User: A phenylalanine sits on a loop beside hydrophobic strands in this DUF3237 family protein from Thiospirochaeta perfilievii. I have a 64-residue minibinder for that site.

Target: MEYMDNANWQEVIKIDVNITNIEKVESNNSQVVMISFDGTASGEFFNGSILPGAVDTQKQISDKMLSLSARYILSGKDFMDQNCKIFIENNGIVKEGDNIFYATPKILTDSTNLKWLESASLESHVIPHKNGVEVLIFSTQYK

Starting binder: MDLSKFIDKNNLGPASLAYSEGQIYLYFKGAVREAHNGKISDAEVSRKAQELLDELKREVERRQ

Structure prediction before any mutation:
Amino acid sequence: MEYMDNANWQEVIKIDVNITNIEKVESNNSQVVMISFDGTASGEFFNGSILPGAVDTQKQISDKMLSLSARYILSGKDFMDQNCKIFIENNGIVKEGDNIFYATPKILTDSTNLKWLESASLESHVIPHKNGVEVLIFSTQYK
Amino acid sequence: MDLSKFIDKNNLGPASLAYSEGQIYLYFKGAVREAHNGKISDAEVSRKAQELLDELKREVERRQ
């Protein structure tokens, strides 16, 4: 999603996600799914790849609630062509009837040029495709 | 629920369905409960939502 107004949402990172493994444990009243993935990241501010260990852990915590916890590190170059890493964390609770494909990520980075992402208001959208999943991370600017 | 419309609107395929399965299941539970105005047992909500999810998986696979 792209806005014409710079005071609105700006796409900062596009992540092309490739699912590499899905493991599941079921119990009488609960289920845990661990989804491993790799892939690439691109955009105006950063280009790179997903480091090993990227995982989304989804836990059915009650009959009506699912816990999401995605954690991964990107390694690549920032817009000033400096090597850096970006840690991304999406934690959340999904309830019955909730909107899907939307989350609020948190970022930590060793890039001095991208440090502003650590305190930015961020939204991520999961864009499903027939052959894959894209995650778009957007930032808002405040006056 | 019109599953073909749901697939088309969200551009679902095998990969994106696998990634979002748990979330879609909960979305379906909410939709089932709303369609019955809350006059349906939790067990029946879960059963109907699972039936919808299973049908969705079959339709996504059929469209390959």

Model: That is the target's F101, and the binder faces the site mainly with its second helix. All structures and binding effects here are inferred by computation, not observed. Each mutant is compared with the parent, the best design so far.

User: What does Q23V do in the binder?

Model: It is far less likely to bind, by the model. Q23, on helix 2, rests against target I100, while the mutant has no reliable placement. Valine's shorter reach or poorer fit in helices may be responsible.

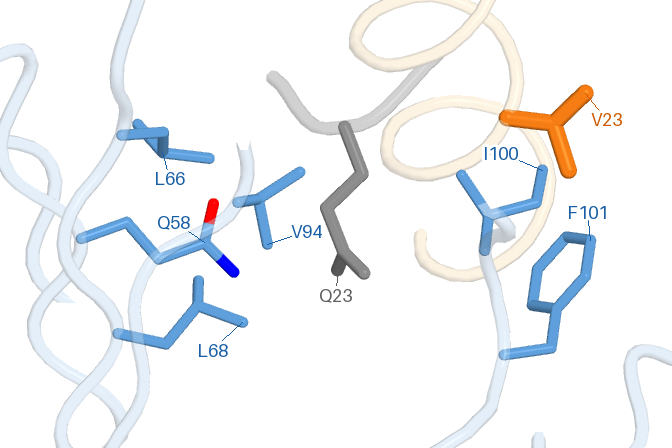
Q23V overlaid on the parent's pose near L66, L68, I100 and F101, with the old side chain gray, the new one orange and target residues blue. The close-ups each come from a single predicted structure, whose polar contacts are dashed; the discussion ignores those that don't recur across predictions.

User: And A15L+Y27E?

Model: The calculation strongly disfavors it. On helix 2, A15 lies against target G132 and Y27 grazes the loop around G97. No convincing complex emerges, so crowding by leucine and loss of the ring both remain possible causes.

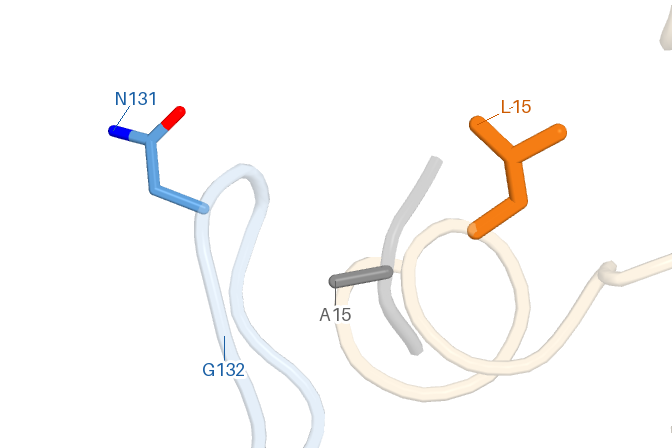
A15L overlaid on the parent's pose beside target N131 and G132.

User: What about P14A+A15V+L26I?

Model: It scores far below the parent, without a dependable pose. P14 only brushes target K130, but L26 nestles among K64, M65, L66, V94 and E96 and makes a backbone hydrogen bond with G97. Branching near the backbone at 15 or 26 might disturb the helix, though neither is isolated.

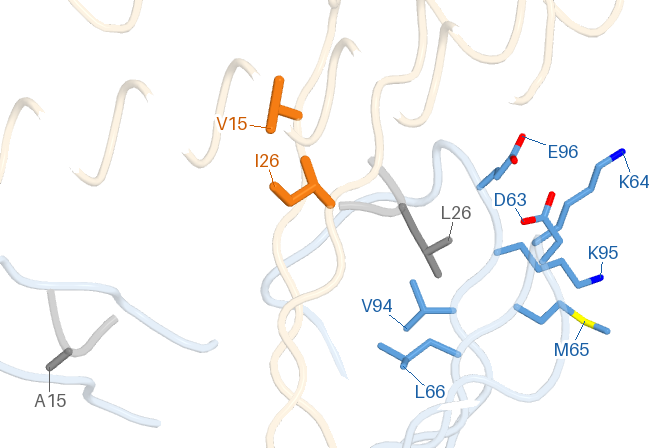
L26I and A15V overlaid on the parent's pose, with target M65, L66, V94 and E96.

User: F6E+D42T?

Model: This pair is predicted to bind much more weakly. F6, on helix 1, skims target I100, and D42, on helix 3, sits near the like-charged target D63. The mutant's placement is uncertain, and these marginal contacts don't explain the drop.

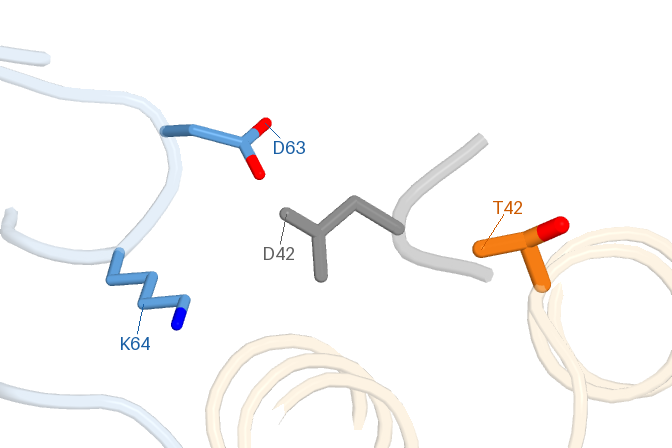
D42T overlaid on the parent's pose near target D63 and K64.

User: How does S20F+Q23F fare?

Model: It is expected to enhance affinity, and becomes the parent. S20 touches only target F101, whereas F20 also covers V126, P128 and V133. Position 23 trades I100 for Q58, L66, L68 and V94. Burying more hydrophobic surface probably helps, though the rings share the credit.

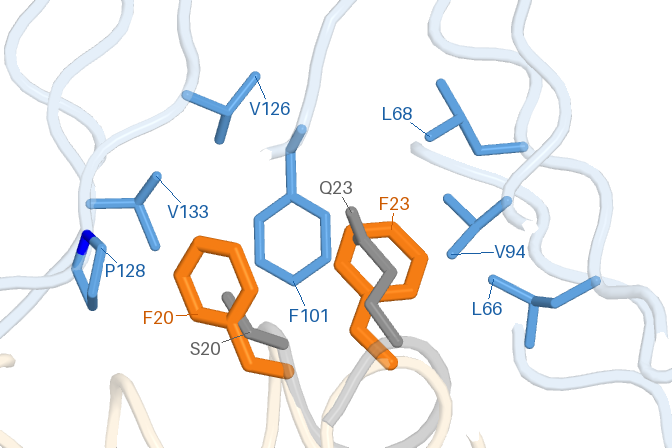
Q23F and S20F among target L66, L68, V94, F101, V126, P128 and V133.

User: G13S, in the loop before helix 2?

Model: It scores above the parent and is carried forward. Glycine hardly meets target H129 and K130, but serine hydrogen-bonds to their backbones and leans on K130. That anchoring seems to outweigh the hydrogen bonds that binder N11 and S16 lose to the same loop.

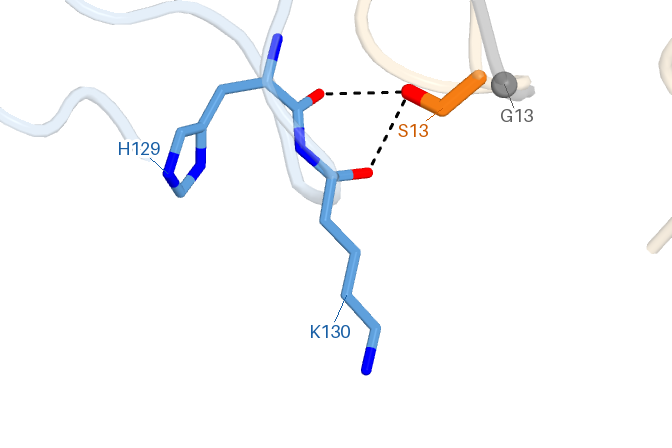
G13S beside target H129 and K130.

User: F23L+R33K?

Model: Binding is predicted to be weaker. In this parent F23 touches target V94 and F101; leucine keeps V94 and meets L66, L68 and I100 instead of F101. K33, like arginine, pairs with target E96 near the like-charged K64. The contacts don't single out a cause.

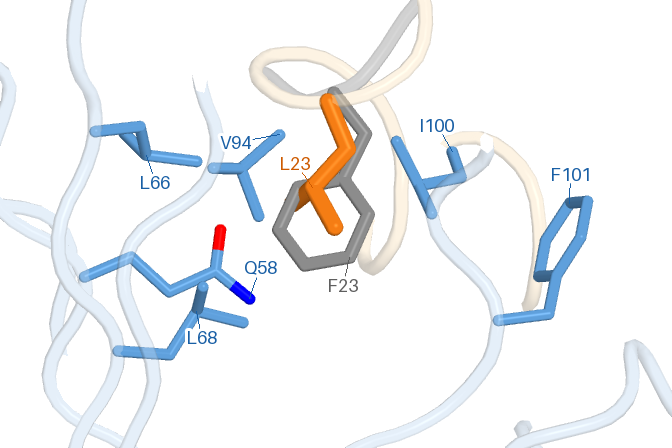
F23L near target L66, L68, V94, I100 and F101.

User: What happens with E21D+S46A?

Model: By the model, binding becomes far less likely, and no trustworthy pose remains. E21 forms a salt bridge with target K24, while S46, on helix 3, grazes D63. Aspartate may fall short or weaken helix 2, but that is conjecture.

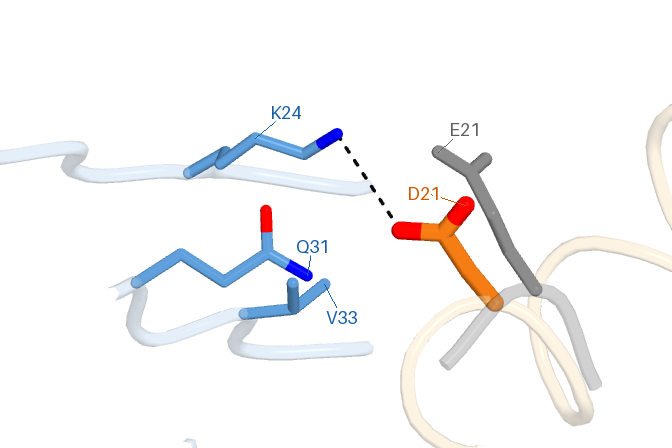
E21D near target K24, Q31 and V33.

User: A18V+G22D+R33K?

Model: It is expected to reduce affinity sharply. Positions 18 and 22 go from faint contact to packing on target I22 and L66, respectively, and D22 hydrogen-bonds to Q31. K33 keeps the E96 salt bridge. Elsewhere, binder E21, F23 and Y27 lose target K24, F101 and N99, so local gains may come at a wider cost.

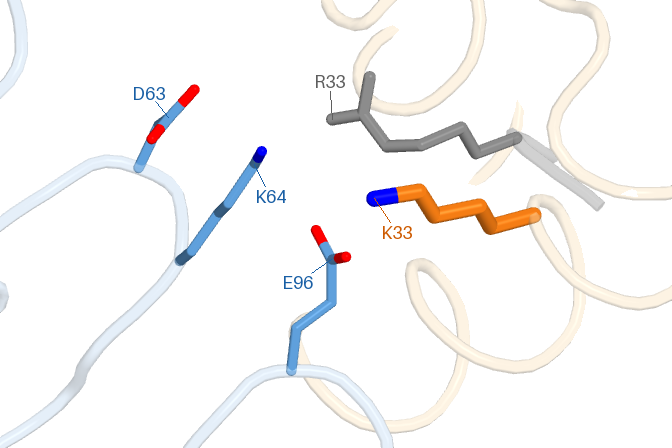
R33K beside target D63, K64 and E96.

User: And L12F alone?

Model: The calculation disfavors it. This loop position keeps target P128 and gains F101, but again E21 loses K24, F23 loses F101 and Y27 loses N99. The new ring may compete with F23 for the target's phenylalanine.

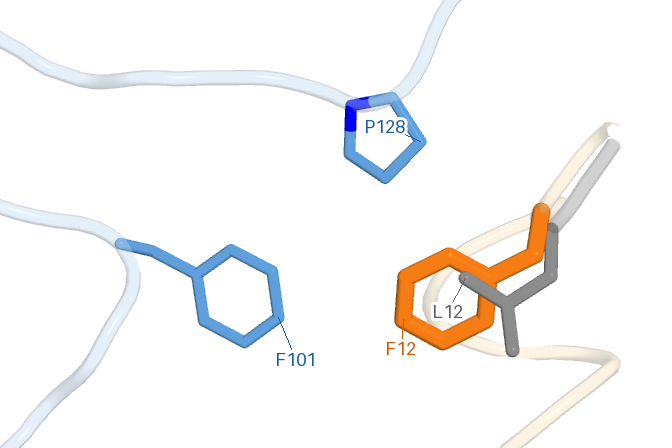
L12F against target F101 and P128.

User: S13T+K29R?

Model: It scores level with the parent, which stays. Threonine's hydroxyl preserves serine's bonds to the target loop. On helix 2, R29 keeps lysine's hydrogen bond to the target D63 backbone, while the salt bridge moves from D63 to E96, apparently an even trade.

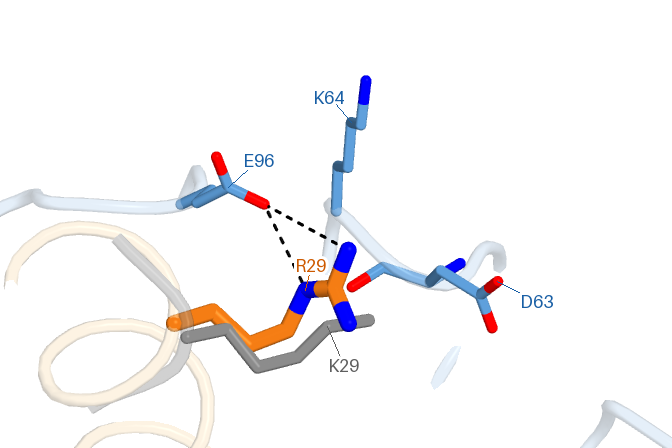
K29R beside target D63, K64 and E96.

User: Y27F+K39N?

Model: Predicted affinity is about the same, so neither change is kept. Either ring at 27 rests on target N99, suggesting the hydroxyl is dispensable. Loop position 39 has no lasting target contact either way.

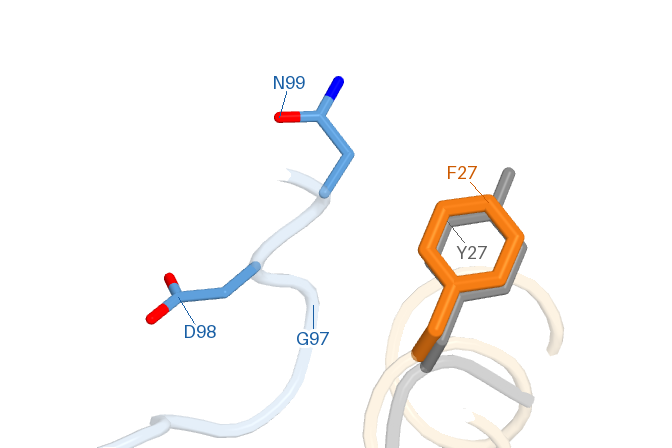
Y27F near target G97, D98 and N99.

User: What of A43E?

Model: The calculation is indifferent, and the parent stands. Neither side chain at this helix 3 position steadily engages the target. Binder F23 loses target F101 here too, so that loss alone need not be costly.

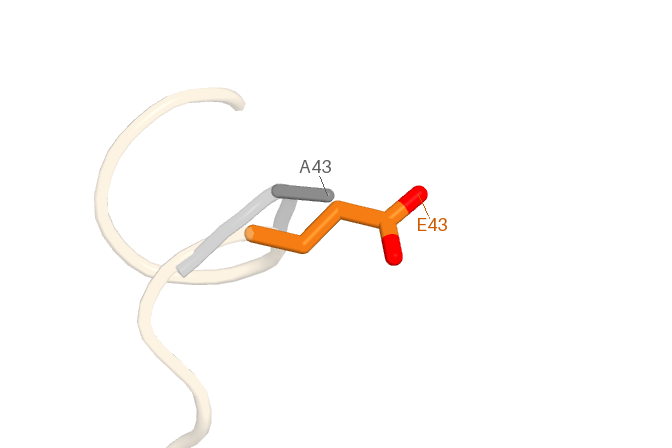
A43E, with no target residue close enough to draw.

User: Y19Q?

Model: Much weaker binding is predicted. Binder Y19, on helix 2, lies across target I19, I35, D56, V126 and V133 and hydrogen-bonds to D56. Glutamine retains I19, I35 and the backbone bond to Q58, but loses D56 and both valines. This spot seems to need a broad ring with a polar tip.

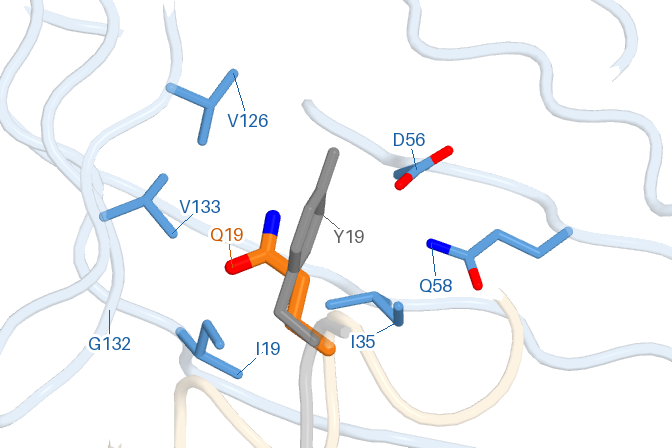
Y19Q among target I19, I35, D56, Q58, V126 and V133.

User: L12F+F20H?

Model: This mutant scores below the parent. Position 12 touches only target P128, before and after. H20 keeps F101, P128 and V133 but gives up V126 and I127. A smaller, more polar ring probably suits that patch less, though L12F is also disfavored alone.

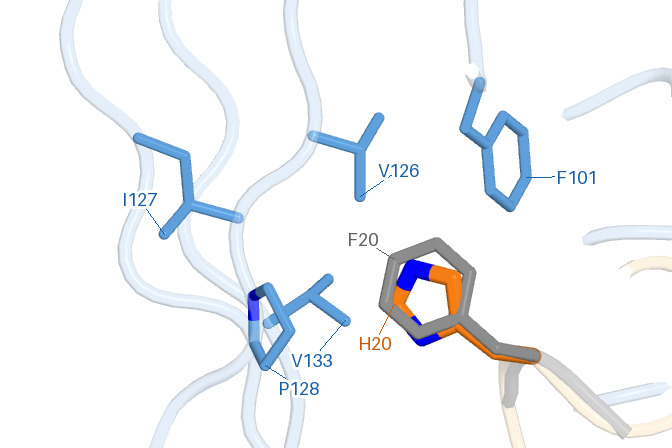
F20H near target F101, V126, I127, P128 and V133.

User: L12F+G22D+F23Q?

Model: It is predicted to bind more tightly, and becomes the parent. F12 adds target F101 to P128, and D22 hydrogen-bonds to Q31 and presses on L66, which glycine only grazes. The restored Q23 leaves V94 and F101 for L68 and I100, while binder F20 gains I100.

L12F and G22D each appear in disfavored mutants that retain F23, so removing that ring may make room for them, though no mutant isolates this. The E21 bridge to target K24 disappears, so it seems inessential.

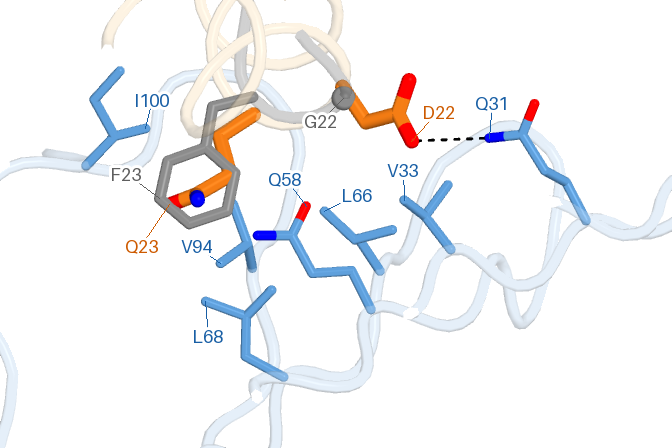
F23Q and G22D near target Q31, L66, L68, V94 and I100.

User: Which design comes out best overall?

Model: That one, with L12F+G13S+S20F+G22D relative to the start. It scores far above the starting binder, and its interface is predicted with confidence.

Final binder: MDLSKFIDKNNFSPASLAYFEDQIYLYFKGAVREAHNGKISDAEVSRKAQELLDELKREVERRQ

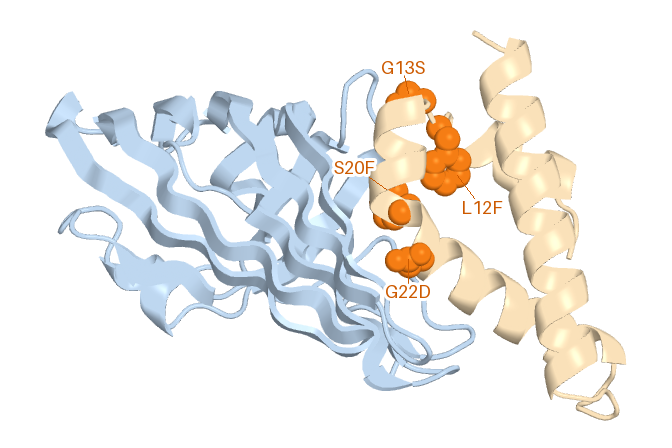
The final complex, with the target pale blue, the binder pale orange and side chains that differ from the start as orange spheres.

User: What does this target want from a binder?

Model: The predictions favor an aromatic center on helix 2: tyrosine at 19, covering target I19, V126 and V133 while bonding to D56, and phenylalanine at 20, spanning F101 to P128. They also favor a small hydroxyl side chain at 13 for the target's H129 and K130 backbone. F12 and D22 are favored as a set with Q23.

The best design retains L26 against target L66 and V94, and positive side chains at 29 and 33 near E96, although their individual contributions are untested.

The calculations argue against glutamine at 19, valine at 23, and adding F12 while F23 remains. More tentatively, since other changes accompany them, they disfavor histidine at 20, larger residues at 15 and isoleucine at 26. An added contact appears worthwhile only when it fits with its neighbors.